Minibinder design against a BlaI/MecI/CopY family transcriptional regulator

Target, possibly a single domain of the regulator: MGRKTGLGVAESEVLQYIADHYPISVRAVAEQFAATRGLAKTTILNVMDRLREKGFLTRELTDGIFVYSPTRAQAAVLRAQVENFIESMLGGSLEPFAAYLAEKEDISDAELARLKQIIQQLEEKQR

Starting binder, 75 residues: STAYVEYVLEEFMRVFRRFIVRELSRRPESGPESREIAIRLLVLAYKFAKDQMREAGISPEEEAEMLERLLAVFQ

The two are predicted to dock like this:
């Protein structure tokens, strides 16, 4: 299947904003998108409720106000961003890979052997 | 919860799987180079997953179990 999350452009943008600022109220989201997109508060409420109905957001009552947070589907939006990042790295400079790997703990010989075995098995399936 | 972290990392691993499979499906004469690139991509994904688990406060015991479940994405 493709990279499609089942979301329109406005839904994806609202979900991404919530993922960076959760838990967050409809009012706070509406203030952001009124300034940048000219969207009405009722439009934002409808978008957020559709995201919740589709399983992308949860809603909780906190201090008398409903607040929204991401669920499982938020990872699908991040998936598209990671895909674009990897495609850029494979088609361009590998410096970000090298810098990231240099900063992280090395894996053990046993771990590396396990990962090589997985690649070998995947390679065999491609034939 | 740890379930949400695992869900996010599983989607992340599926992205790497797509690129790894694409790399391994290149021409046979590129086999050794493609295998090396595929290994580096999997190592990167593995190290990234470990880093995210530790930032989320996941214990070493839970980390090992979660990593094995995430690696199942590639099988």

The site lay mainly on the target's C-terminal helices. Binder helix 1 ran along target Val82, Ile86 and Leu90, while helices 2 and 3 met target Leu101, Leu115, Ile118 and Leu122. Salt bridges bordered these nonpolar patches. All structures and changes in binding were computed, not measured. Each mutant was made from, and compared with, the baseline, meaning the best design so far.

1. Ser25Glu+Phe74Tyr was annotated as affinity-preserving in the prediction. In helix 1, Ser25 had hydrogen-bonded to target Gln126, which Glu25 only grazed. In helix 3, Tyr74 kept the phenylalanine's contact with target Ile118 but lost Leu122. Neither lost contact appeared essential, and the baseline stood.

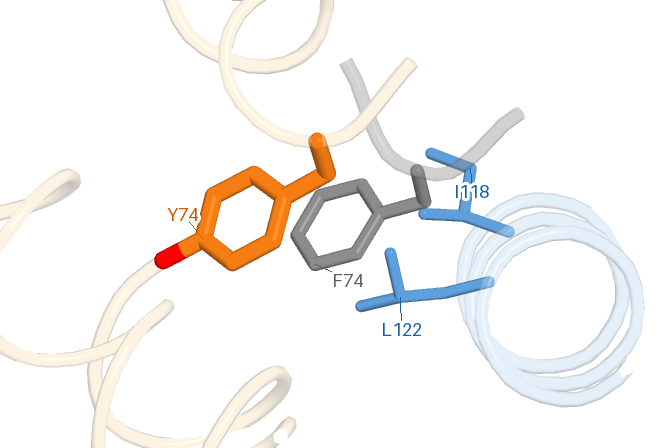
Phe74Tyr beside target Ile118 and Leu122, with the old side chain gray, the new one orange and target residues blue. Each close-up shows one of several predicted models, with close polar atoms joined by dashes; a bond that most other predictions lack is treated as absent in the text.

2. For Asp51Trp+Arg54Tyr, the computed verdict was inconsequential. Asp51, in helix 2, had formed a salt bridge with target Lys104, whereas Trp51 lay against target Tyr100. Position 54 had no lasting partner either way. Aromatic contact may have offset the lost charge pair. Neither replacement was kept.

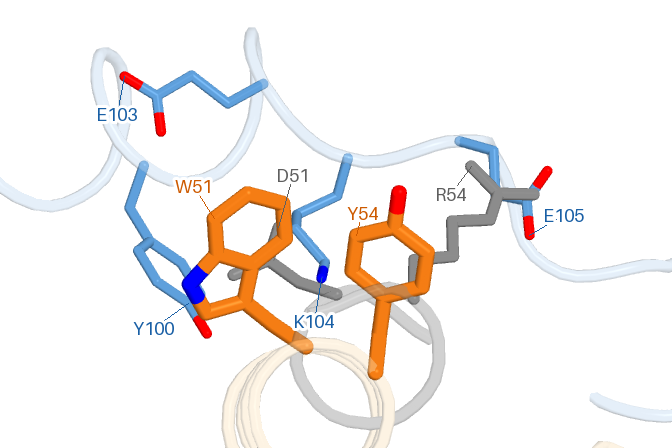
Asp51Trp+Arg54Tyr with target Tyr100, Glu103, Lys104 and Glu105.

3. Val15Thr+Phe19Gln+Phe48Gln+Arg54Lys behaved in the model as a binder equivalent to the baseline. In helix 1, Thr15 lost target Arg79, and Gln19 kept target Ile86 but gave up Glu87 and Leu90. In helix 2, Gln48 hydrogen-bonded to target Tyr100, where the phenyl ring had rested, and Lys54 paired with target Asp106. The new polar bonds may have compensated for the reduced packing. The baseline stayed.

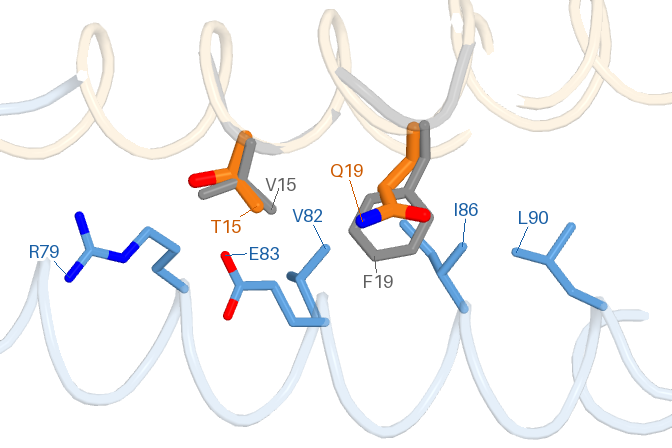
Phe19Gln+Val15Thr with target Arg79, Val82, Glu83, Ile86 and Leu90, the old binder laid onto the new pose.

4. Val21Ile+Arg22Thr+Leu41Val+Leu71Phe, placed in the baseline, shifted predicted binding unfavorably. Thr22 was too short and lacked the charge to keep the arginine's salt bridge with target Glu87. Ile21 settled against target Leu122, Phe71 met target Leu115 and Ile118 as the leucine had, and position 41 remained without a partner. The binder also moved. The lost bridge or the bulkier ring could have been responsible, and the mutant was dropped.

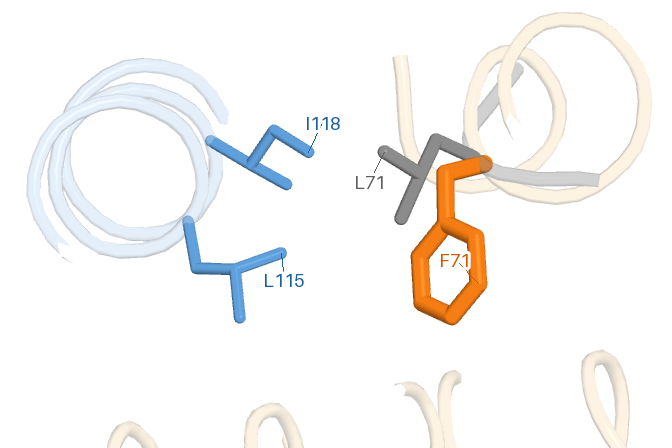
Leu71Phe with target Leu115 and Ile118, the old binder laid onto the new pose.

5. The change was Tyr4Ala+Leu24Asp+Ile39Gly+Glu68Asp, and the predicted hold on the target was far looser. No reliable complex emerged. In the baseline, Tyr4 had hydrogen-bonded to target Gln74, Glu68 had paired with target Arg114, and Leu24 and Ile39 had both covered target Ile119. Replacing that cover with a carboxylate and a helix-weakening glycine was a plausible cause, though not an isolated one. Nothing was carried forward.

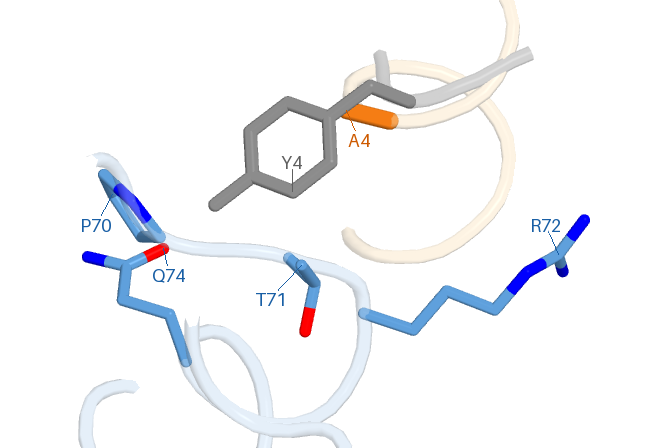
Tyr4Ala with target Pro70, Thr71, Arg72 and Gln74, the mutant laid onto the earlier design's pose.

6. When Phe12Leu+Phe48Leu was introduced, the complex was predicted to be about as tight as before. Phe12, in helix 1, had contacted target Val82, and Leu12 added Leu78 and Arg79. Leu48 exchanged target Tyr100 for Leu78. Neither position seemed to need an aromatic ring, but the baseline was unchanged.

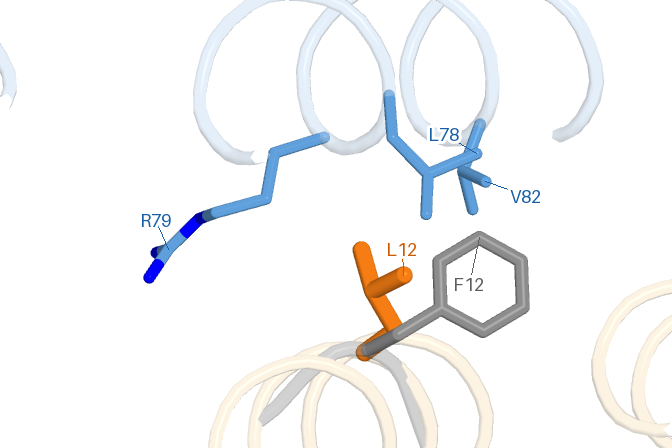
Phe12Leu with target Leu78, Arg79 and Val82, the old binder laid onto the new pose.

7. Glu10Thr+Arg27Gly+Ser34Asn+Asp51Phe was annotated as preserving predicted affinity. Positions 10, 27 and 34 stayed clear of the target. Phe51 gave up the salt bridge to target Lys104, lay against target Leu101, Lys104 and Glu105, and hydrogen-bonded to Glu105 through backbone. As in mutant 2, the bridge looked replaceable and a ring brought no net gain. The mutant was set aside.

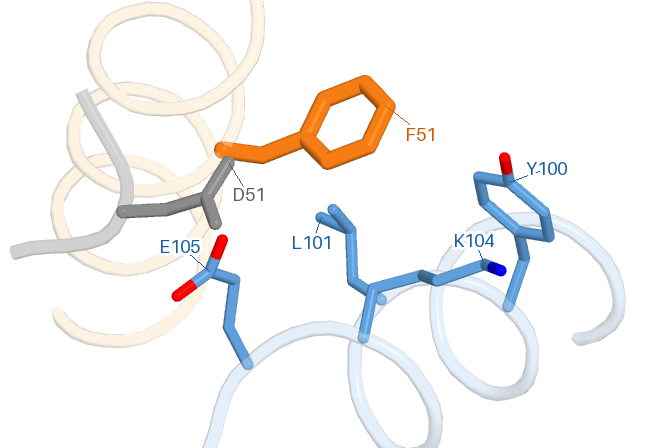
Asp51Phe with target Tyr100, Leu101, Lys104 and Glu105.

8. The computed verdict on Val8Ala+Phe12Asp was inconsequential. Ala8 lost the valine's contact with target Leu78, and Asp12 lay by target Phe85 instead of Val82. A carboxylate would normally suit such a nonpolar surface poorly. However, the binder repositioned, bringing its Val15, Phe16 and Phe19 against target Phe85, Met89 and Val82, respectively, which may have absorbed the cost. The baseline stood.

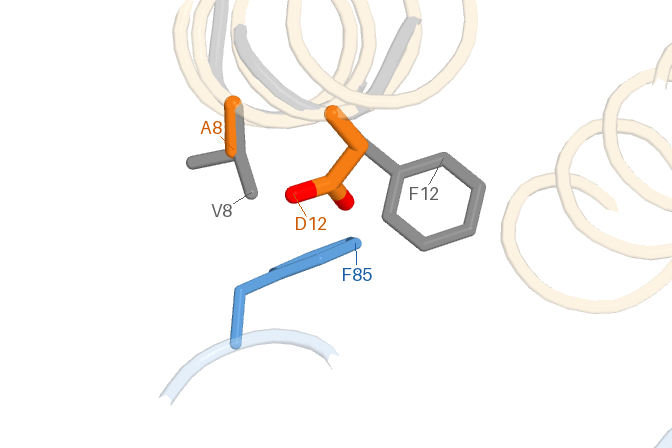
Phe12Asp+Val8Ala with target Phe85, the old binder laid onto the new pose.

9. Val21Leu+Arg40Gln+Lys47Ala+Glu68Asp behaved in the model as an improved binder. Val21 had only skimmed target Leu122 and Gln126, whereas the longer Leu21 rested against both and made a backbone hydrogen bond to Gln126. Gln40 reached target Leu94 and Glu95, where the arginine had found no stable partner. Ala47 kept target Leu101 while losing Asp106 and Ile107, and Asp68 retained the bridge to target Arg114. Fuller packing and less charge near nonpolar residues were possible reasons, though their shares could not be separated. This mutant became the baseline.

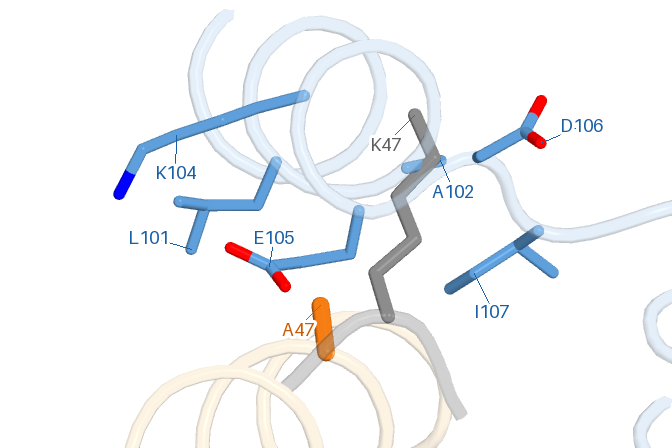
Lys47Ala with target Leu101, Ala102, Lys104, Glu105, Asp106 and Ile107.

10. Glu11Gln+Phe12Met+Arg35Tyr+Ile37Trp, placed in the new baseline, shifted predicted binding very unfavorably. Glu11 had by then paired with target Arg79, and Arg35 with target Glu123. Both neutral replacements lost those bridges, although Tyr35 lay against target Ile119, Gln120 and Glu123. Met12 left target Val82, and Trp37 found no partner. The binder moved, and helix 1 lost contacts with target Glu83 and Ile86, suggesting that the charge pairs had helped to position it. The mutant was dropped.

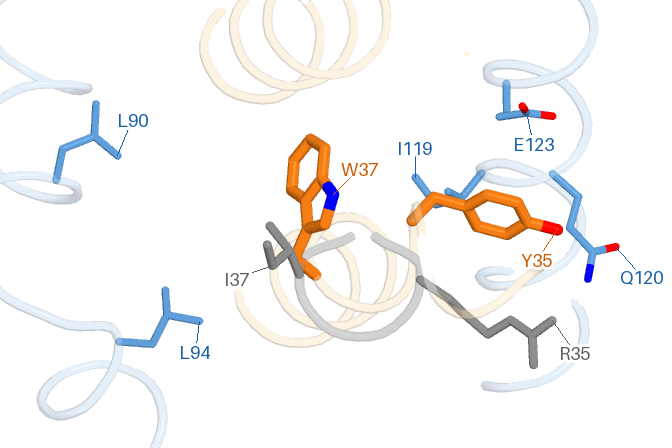
Arg35Tyr+Ile37Trp with target Leu90, Leu94, Ile119, Gln120 and Glu123.

11. The change was Glu10Ala+Glu11Asn+Phe12Trp+Leu42Trp, and the predicted hold was far looser. The binder could not be placed with confidence. Leu42, in helix 2, had fitted against target Leu115, Ile118 and Ile119, where an indole may have been too large. Asn11 also removed the charge facing target Arg79, and Trp12 added bulk at the position facing target Val82, so the cause remained open. The baseline stayed.

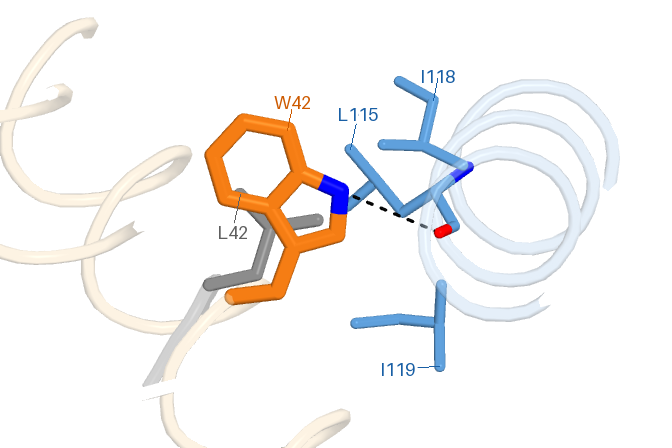
Leu42Trp with target Leu115, Ile118 and Ile119.

12. When Ala3Val+Leu21Thr+Gln40Thr+Tyr46Leu was introduced, the complex was predicted to be far weaker. Thr21 kept the backbone bond to target Gln126 but lost Leu122, and Thr40 no longer reached target Leu94 or Glu95. Leu46 still met target Ile107, Glu111 and Leu115 but lacked the hydroxyl to hydrogen-bond with Glu111. Val3 touched target Phe56, as the alanine had. The shorter side chains at 21, 40 and 46 probably added up to the loss. None of the replacements was kept.

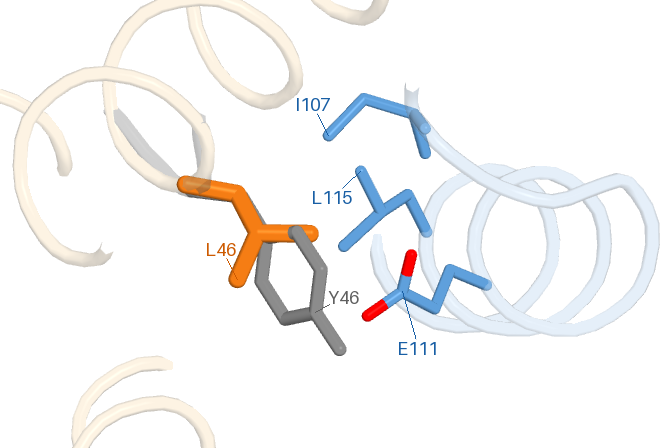
Tyr46Leu with target Ile107, Glu111 and Leu115.

13. Glu10Val+Glu11Lys+Val43Arg+Lys50Arg was annotated as sharply lowering predicted affinity. Lys11 reversed the charge facing target Arg79 and lost the bridge, while position 10 remained free. Arg43 pressed against target Leu101 and Leu112, putting a charge into a nonpolar patch that the valine had only brushed. Arg50 kept the lysine's bridge to target Glu111 and added one to Asp106, yet the binder moved and shed contacts along helix 1. The charges at 11 and 43 were the likelier liabilities. The mutant was discarded.

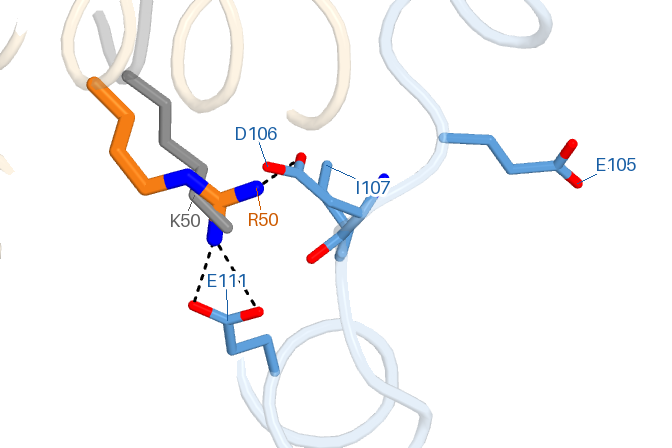
Lys50Arg with target Glu105, Asp106, Ile107 and Glu111.

14. For Phe16Tyr+Arg35Lys+Lys50Glu+Arg69His, the computed verdict was strongly detrimental. Glu50 lost the lysine's contacts with target Glu105 and Glu111, probably through repulsion. Tyr16 met target Val82 instead of Ile86 as the binder shifted. Lys35 preserved the bridge to target Glu123 and hydrogen-bonded to Gln120, and position 69 stayed off the interface. The charge reversal and the hydroxyl near a nonpolar surface were both suspects. The baseline stood.

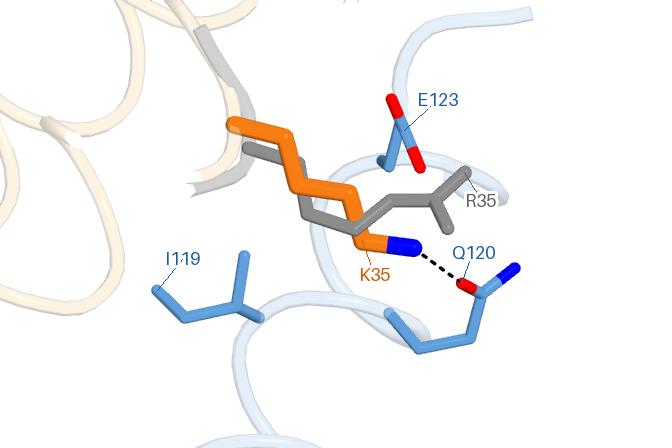
Arg35Lys with target Ile119, Gln120 and Glu123.

15. Glu6Gln+Val43Gln behaved in the model as a compromised binder. Gln6 lost only a glancing contact with target Thr5. Gln43 lay against target Leu101, Ile107 and Leu112 more closely than the valine had, while binder Leu41 and Ala47 lost target Leu94 and Leu101, respectively. Together with mutant 13, this suggested that a long polar side chain at 43 suited the nonpolar patch poorly, despite making more contact. The mutant was not kept.

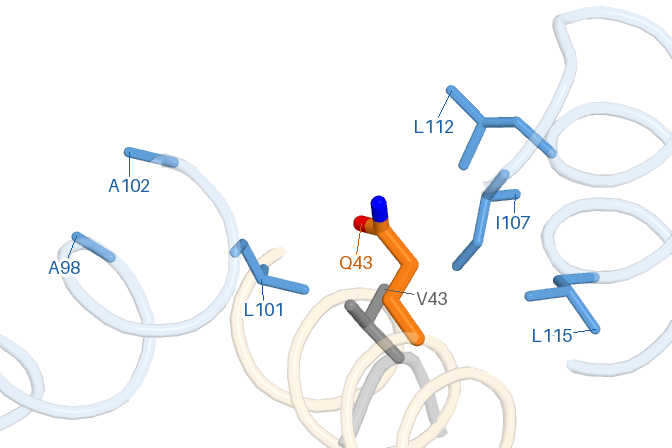
Val43Gln with target Ala98, Leu101, Ala102, Ile107, Leu112 and Leu115.

16. Phe12Val+Asp51Ser, placed in the baseline, shifted predicted binding favorably. Val12 kept the contact with target Val82 using less bulk, and binder Leu44 gained target Phe85. In this baseline, Asp51 had paired with target Lys104 but also sat close to the like-charged Glu105. Ser51 gave up the bridge and stayed against Glu105 without that repulsion. Either replacement could have supplied the gain, and both were kept.

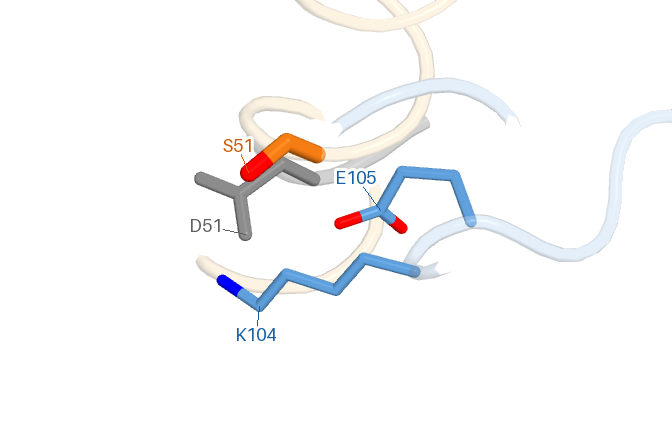
Asp51Ser with target Lys104 and Glu105.

Mutant 16 was the best design overall, predicted to bind far better than the starting binder, with a confidently modelled interface. It carried Phe12Val+Val21Leu+Arg40Gln+Lys47Ala+Asp51Ser+Glu68Asp.

Final binder: STAYVEYVLEEVMRVFRRFILRELSRRPESGPESREIAIQLLVLAYAFAKSQMREAGISPEEEAEMLDRLLAVFQ

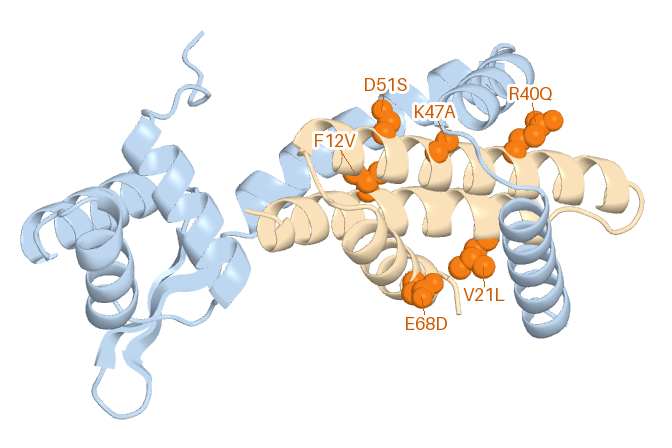
The whole final complex, with the target pale blue, the binder pale orange and side chains that differ from the start as orange spheres.

Because replacements always came in groups, the preference at any one position remained an inference. The predictions favored nonpolar cover of two target surfaces. Binder Val12, Val15, Phe16 and Phe19 lay along target Val82, Ile86 and Leu90, while binder Leu21, Leu24, Ile39, Leu42 and Leu71 covered target Leu115, Ile118, Ile119 and Leu122. Between them, binder Gln40, Leu41, Leu44 and Ala47 met target Leu94, Phe97 and Leu101.

Around these patches, the predictions favored complementary charge: binder Glu11 for target Arg79, Arg22 for target Glu87, Arg35 for target Glu123, an acid at 68 for target Arg114, and Lys50 with the Tyr46 hydroxyl for target Glu111. The best design had a small nonpolar side chain at 12 and a small neutral one at 51, although both positions tolerated several others. The replacements to avoid, as far as the predictions went, were those that removed or reversed the charges at 11, 22, 35 or 50, shortened 21 or 40, stripped the nonpolar side chains from 24 and 39, crowded 42, or put a long polar side chain at 43.